The target is a bacterial protein annotated as a putative pre-16S rRNA nuclease. The site considered here is a largely helical surface toward its C-terminus, together with the edge of a nearby strand, where nonpolar side chains lie among lysines and arginines.

Target sequence: MARYLGIDYGEKRIGIAMSDELGIIAKALKFIPQSESAITEIIALADVNRVSAIVVGVPKNMNGTLGPAAEAAIAFADQLKKAAASDVYLWDERLTTCQANRTLLEANVSRKKRKQAVDSMAAQLLLQNYLDRRNM

The starting binder is a helical minibinder of 81 residues: SEEEEFRKNLLEMMEALENFDGEKLEKKIRRIAKKMKKEKALMILKHVKDVLTEDDEEDYDEKDEELAEFLKELIEEIENQ

The two are predicted to dock like this:
Amino acid sequence: MARYLGIDYGEKRIGIAMSDELGIIAKALKFIPQSESAITEIIALADVNRVSAIVVGVPKNMNGTLGPAAEAAIAFADQLKKAAASDVYLWDERLTTCQANRTLLEANVSRKKRKQAVDSMAAQLLLQNYLDRRNM
Amino acid sequence: SEEEEFRKNLLEMMEALENFDGEKLEKKIRRIAKKMKKEKALMILKHVKDVLTEDDEEDYDEKDEELAEFLKELIEEIENQ
Repeated sequence: MARYLGIDYGEKRIGIAMSDELGIIAKALKFIPQSESAITEIIALADVNRVSAIVVGVPKNMNGTLGPAAEAAIAFADQLKKAAASDVYLWDERLTTCQANRTLLEANVSRKKRKQAVDSMAAQLLLQNYLDRRNM
Repeated sequence: SEEEEFRKNLLEMMEALENFDGEKLEKKIRRIAKKMKKEKALMILKHVKDVLTEDDEEDYDEKDEELAEFLKELIEEIENQ
């Protein structure tokens, strides 16, 4: 079984995507709020769906260095590794436009549900990028 | 490549959702969906519709409700192709 779970870590919300059982096509699944229960929820989701691996996006700076957001994502991935039965991988997000879009999102509070949809689509994008590279 | 084109369309959809509203947004969504394969377009449109229609009284927004209705109609239109 080659199903993957994709995680777009954020300070307030976590976007989640999941692949098909062959690990070819990523699909946006949902978002969850950042909380102490987030690890437990992700592990439960991974266990129920029998995922082979969890892929956590790392938003490195464009020059390749680690900023606070990237360090937080890595720490979150380390917590997942300690709890998960599956493998946990890090994936570099530097060349996505999600960072630019998120800056615009923060300026418009009246569109909460659209921001939620975009969060899960971001997880889909990073997971799909990982799968495309892996399946080459 | 096909994967690159899908990523570009997905990013374009995300940007449209963040920056536009009303009829302008609807026209952009329709244009983006036409550039995508049927199955991939439906996957994205259904996901956005589902998120917009989640039951949450504190997040009620008339504009989101109008957008959800548009998405429902567009999904049906594409499914009947």

All structures and outcomes here are computed, so any effect on binding, however reasonable, remains unmeasured. Each design is compared with the parent, the best design up to that point. The first parent is the starting binder, which the model cannot place reliably on the target.

## Design 1: E15D

E15D leaves predicted binding essentially unchanged. The change shortens an acidic side chain in the binder's first helix while keeping its charge. Asp15 forms no lasting contact with the target, which may be why the shorter reach matters little. Glu15 stays.

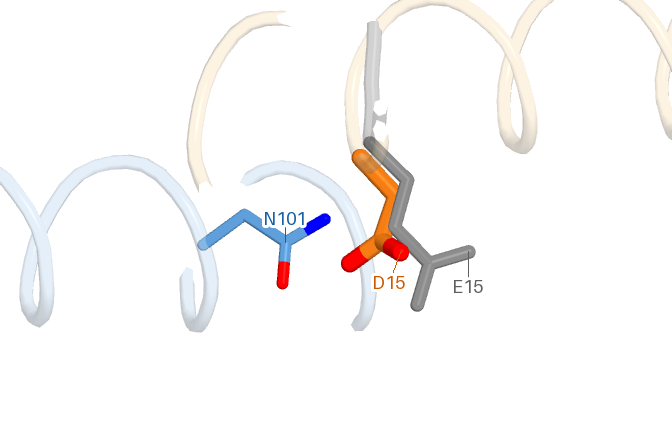
E15D near target Asn101, with the old side chain gray, the new one orange and target residues blue. These views use one predicted model apiece and draw its polar contacts as dashes; the text goes by what most predictions agree on, which may be fewer bonds.

## Design 2: L25I

L25I gives a poorer predicted binder. Isoleucine in the binder's second helix is as large as leucine but branches closer to the backbone. Neither version docks in a dependable way, so contacts cannot explain the loss. Leu25 is kept.

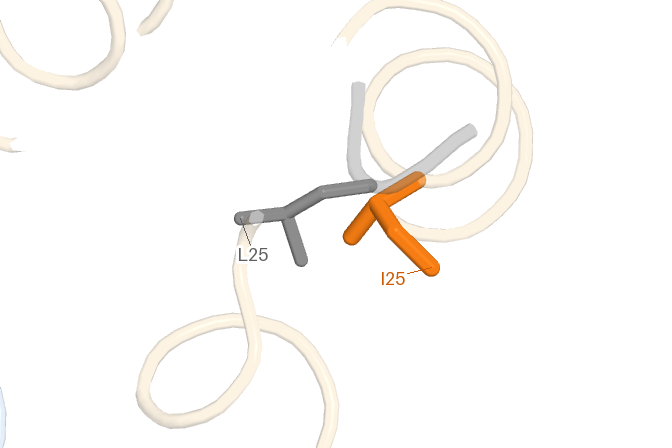
L25I, with the old binder laid onto the new pose and no target residue near enough to draw.

## Design 3: D61L

D61L is disfavored by the calculation. A binder loop trades a carboxylate for a hydrophobic side chain, and placement stays uncertain. Losing an acid could be costly opposite so many basic residues, though no contact establishes this. Asp61 remains.

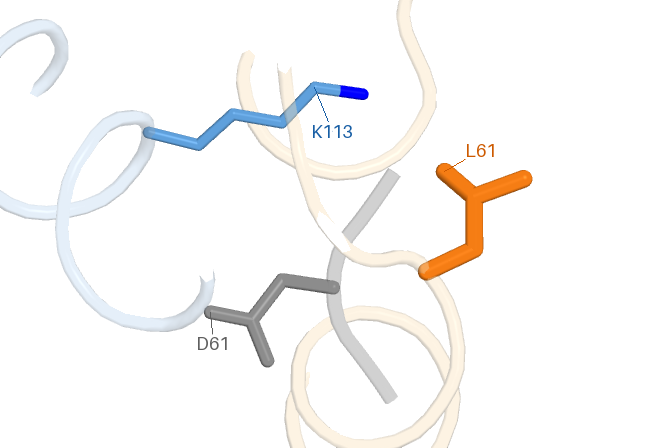
D61L near target Lys113, with the old binder laid onto the new pose.

## Design 4: E18R

With E18R the design is less likely to bind, by the model. The change reverses a charge in the binder's first helix. Arginine might be repelled by the target's own positive charges, but that is a guess while both poses are unsettled. The parent keeps Glu18.

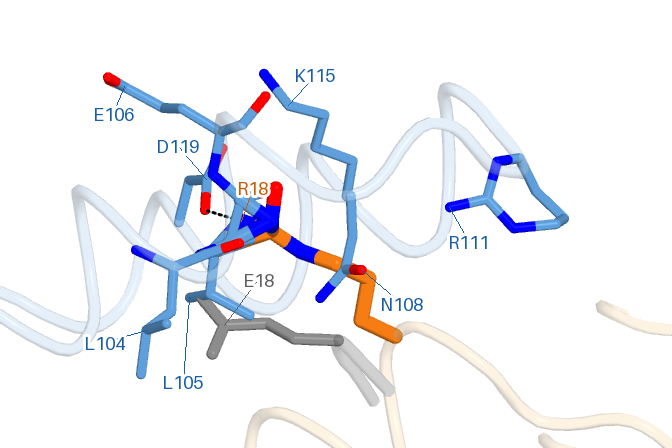
E18R with target Leu104, Leu105, Glu106, Asn108, Arg111, Lys115 and Asp119.

## Design 5: D21M

D21M is expected to reduce affinity. Methionine replaces an acid in the loop after the binder's first helix, removing a possible partner for target arginines. No trustworthy pose is available to confirm that reading, and Asp21 stays.

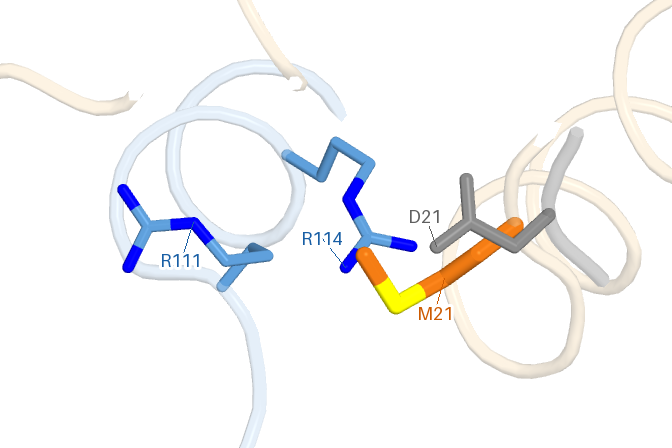
D21M beside target Arg111 and Arg114.

## Design 6: H47S

The calculation disfavors H47S. In the binder's third helix, serine can still form hydrogen bonds but lacks the reach and packing surface of the histidine ring. With docking unresolved before and after, the cause is open. His47 is retained.

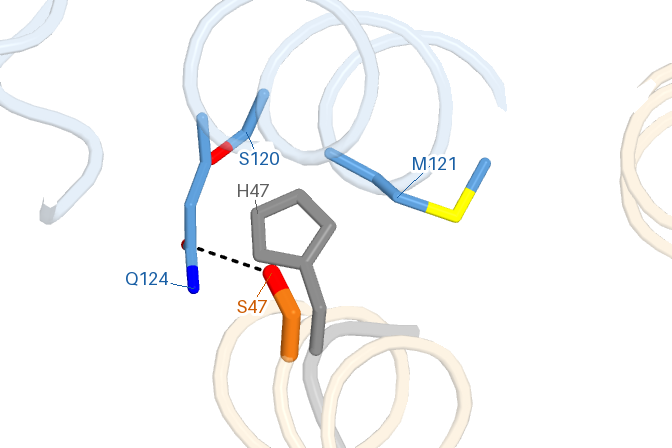
H47S near target Ser120, Met121 and Gln124, with the old binder laid onto the new pose.

## Design 7: N19M

N19M makes neither a better nor a poorer predicted binder. Exchanging a polar amide for a flexible nonpolar chain, late in the binder's first helix, still yields no reliable placement. The change is set aside.

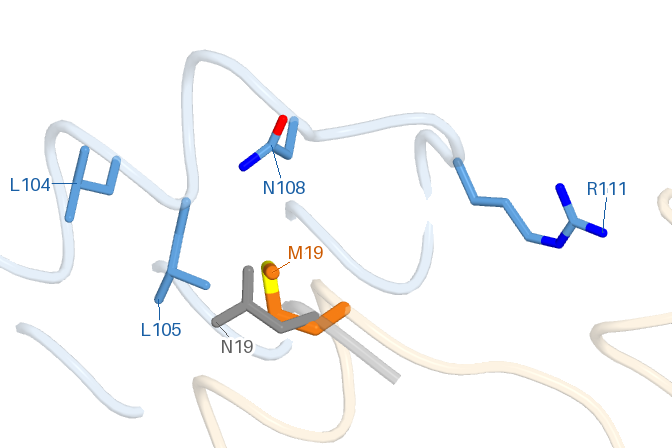
N19M with target Leu104, Leu105, Asn108 and Arg111.

## Design 8: L17R

L17R produces a poorer predicted binder. It puts a positive charge in place of a hydrophobic side chain on the binder's first helix. That could disrupt packing or repel basic target residues, but the uncertain poses cannot distinguish these possibilities. Leu17 stays.

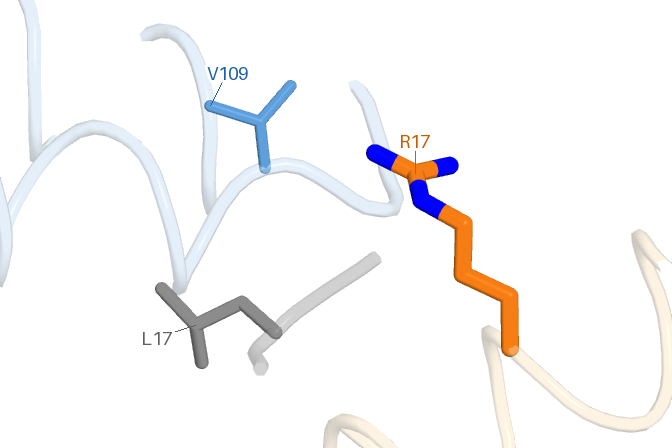
L17R near target Val109, with the old binder laid onto the new pose.

## Design 9: L52I

L52I is about as likely to bind as the parent, by the model. Where the parent has no settled pose, Ile52 in the binder's third helix now rests against target Lys113 and Arg114. The long stems of these basic residues can offer nonpolar packing, yet this brings no clear predicted gain. Leu52 is kept.

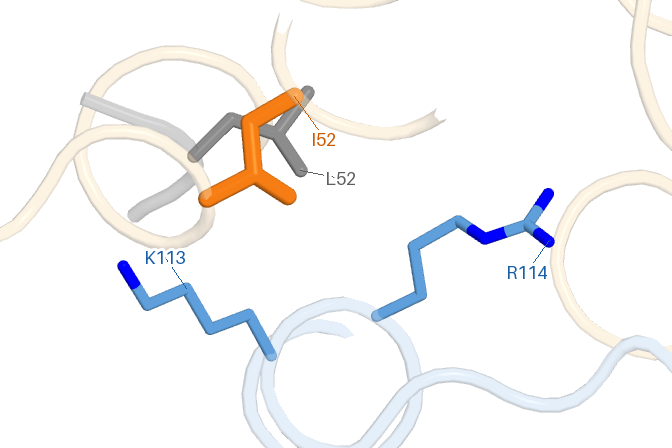
L52I against target Lys113 and Arg114.

## Design 10: V48I

V48I is favored by the calculation. The parent lacks a reliable placement, whereas Ile48, in the binder's third helix, packs against target Met121. Isoleucine keeps valine's branching and adds one carbon, and that extra reach plausibly helps seat the helix on the methionine. This design becomes the parent.

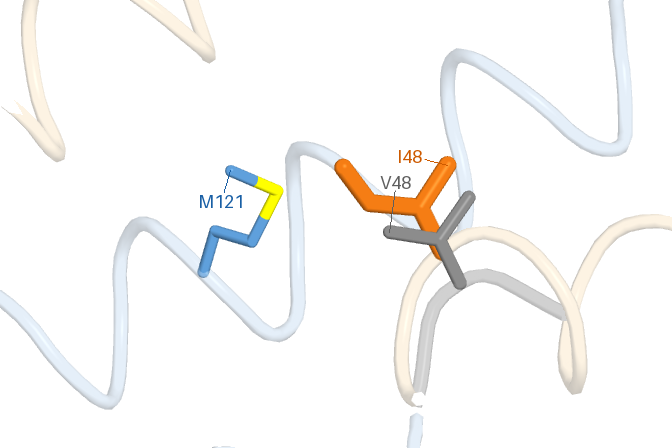
V48I against target Met121.

## Design 11: L25I

L25I, now on the Ile48 parent, is expected to leave affinity much the same. Binder Leu25 only grazes target Arg114, and Ile25 does likewise. Elsewhere, binder Arg7 loses its packing against target Asn129. The same change was disfavored in the starting binder, so its effect seems to depend on the background, and it helps in neither. Leu25 remains.

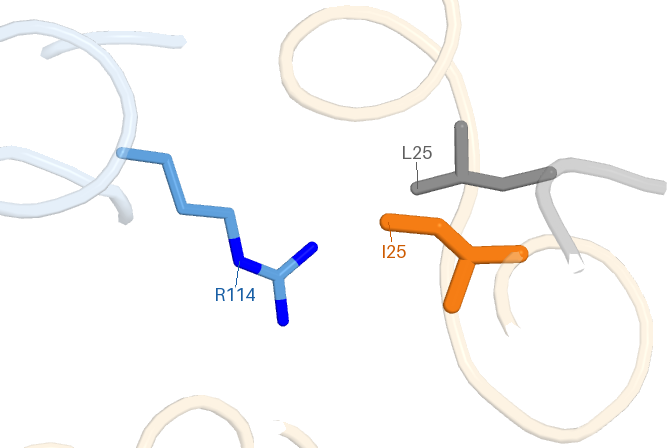
L25I beside target Arg114.

## Design 12: E3L

E3L makes the design less likely to bind, by the model. In the parent, Glu3 near the start of the binder's first helix lies against target Asp132. With leucine there, the complex no longer has a dependable pose. Although the change separates a pair of like charges, a nonpolar side chain is probably a poor neighbor for a carboxylate. It is not carried forward.

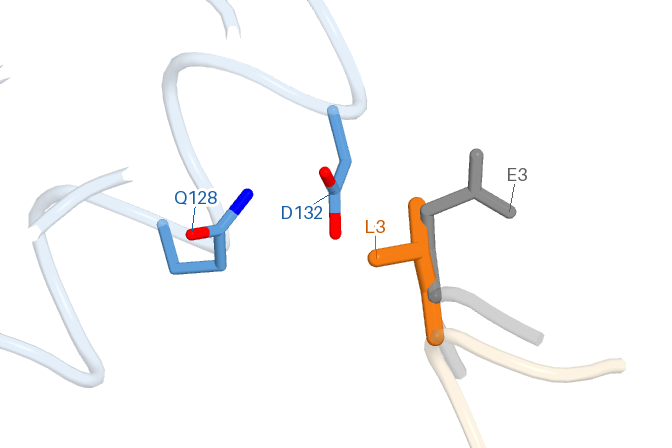
E3L near target Gln128 and Asp132.

## Design 13: E3S

E3S gives a much better predicted binder. Binder Glu3 merely packed against target Asp132, while Ser3 forms a hydrogen bond with it. Leucine also removed the negative charge and was disfavored, so the likely advantage is a small polar residue that can donate a hydrogen bond to the acid.

New contacts appear farther away as well. Binder Arg7 hydrogen-bonds to target Asn129, binder Leu17 makes a backbone hydrogen bond with target Arg114, and binder Asp61 forms a salt bridge with target Arg111. Their spread suggests that the whole binder settles more closely into the site. The new parent carries Ser3 and Ile48.

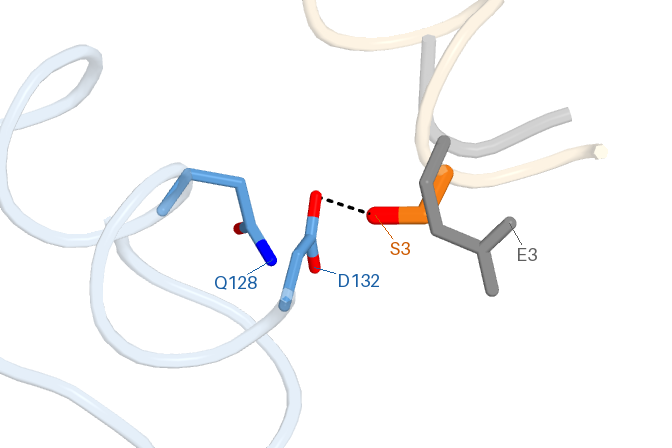
E3S near target Gln128 and Asp132.

## Design 14: L25Y

L25Y is strongly disfavored by the calculation. Binder Leu25 has only a glancing contact with target Arg114, yet tyrosine leaves the model unable to place the binder reliably. So slight a contact hardly explains the loss. The larger ring may disturb the binder's own packing, which would fit the milder effects of isoleucine. Leu25 is retained.

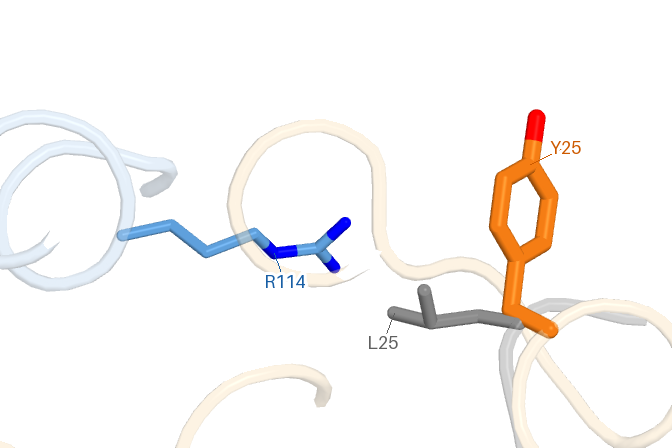
L25Y near target Arg114, with the variant laid onto the parent's pose.

## Design 15: E18M

E18M is expected to enhance affinity. Binder Glu18 already packs against target Leu105 and Val118. Met18 keeps those contacts, extends to target Asn101 and Arg102, and makes a backbone hydrogen bond with target Arg111. The gain comes even though the salt bridge between binder Asp61 and target Arg111 is lost.

An uncharged, flexible chain probably suits this nonpolar patch bordered by arginines. That reading also fits the poorer prediction for Arg18, although arginine was tested in the starting binder. Met18 joins Ser3 and Ile48 in the parent.

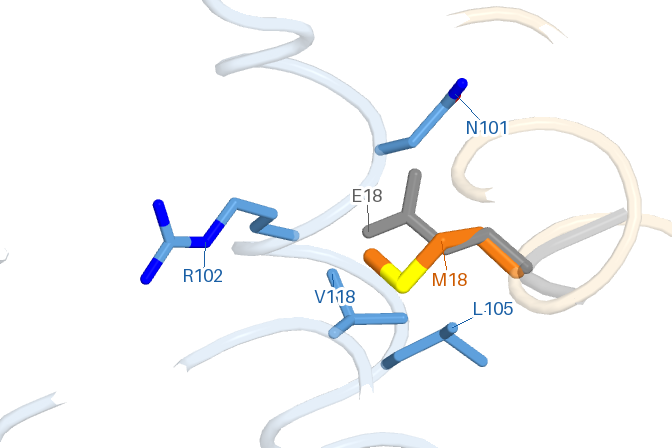
E18M among target Asn101, Arg102, Leu105 and Val118.

## Design 16: D21E

The calculation is roughly indifferent to D21E. Binder Asp21 forms a salt bridge with target Arg114, and the longer Glu21 pairs with both Arg114 and Arg111. The added bridge may be offset by the cost of ordering a more flexible side chain. Together with the earlier loss for methionine, this suggests that the negative charge matters more than its reach. Asp21 stays.

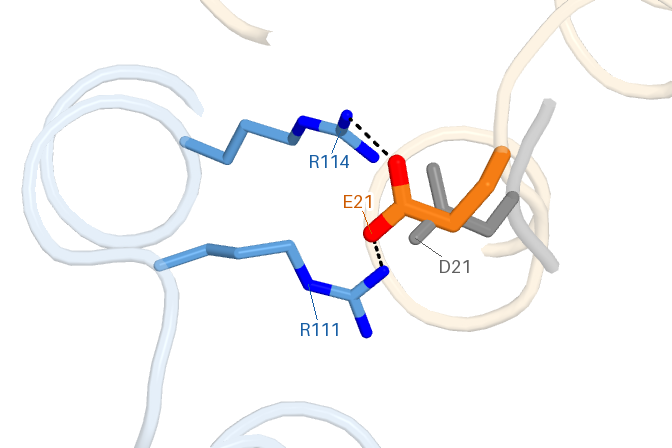
D21E with target Arg111 and Arg114.

## The resulting binder

The best design is design 15, which carries E3S, E18M and V48I. It is a far better predicted binder than the start, and its interface is modelled with confidence.

Final sequence: SESEEFRKNLLEMMEALMNFDGEKLEKKIRRIAKKMKKEKALMILKHIKDVLTEDDEEDYDEKDEELAEFLKELIEEIENQ

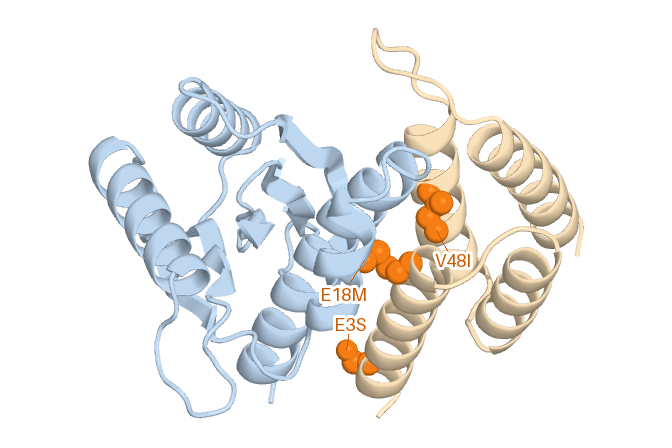
The final complex, with the target pale blue, the binder pale orange and side chains that differ from the start shown as orange spheres.

## What this target wants

The predictions favor a binder that lays nonpolar side chains around target Met121 and its helical neighbors. Binder Leu10, Met13, Met14, Leu17 and Ile48 all meet Met121, and at position 48 isoleucine is preferred to valine. Binder Leu11 covers target Cys98 and Leu125, while position 18 favors the uncharged methionine against target Leu105 and Val118.

Polar contacts bracket this core. At one end, target Asp132 takes a hydrogen bond from binder Ser3 and a salt bridge from binder Arg7, with binder Phe6 packing on target Gln128 nearby. At the other, target Arg114 pairs with an acid at binder position 21, either aspartate or glutamate. Backbone hydrogen bonds also link binder Leu17 and Phe20 to target Arg114, and binder Leu52 and Glu54 to target Lys113. Along the side, binder His47 packs on target Ala28 and hydrogen-bonds to target Ser120, and binder Met43 rests on target Ile25 and Lys27. Many of these positions were never varied, so their roles rest on the modelled structure alone.

The calculation argues against leucine or glutamate at binder position 3 when serine is available, and against tyrosine at 25. With less structural support, it also disfavors arginine at 17 or 18, serine at 47, and hydrophobic replacements for the acids at 21 and 61. Overall, it favors close nonpolar packing in the center, a small hydrogen-bond donor facing target Asp132, and negative charge facing target Arg114.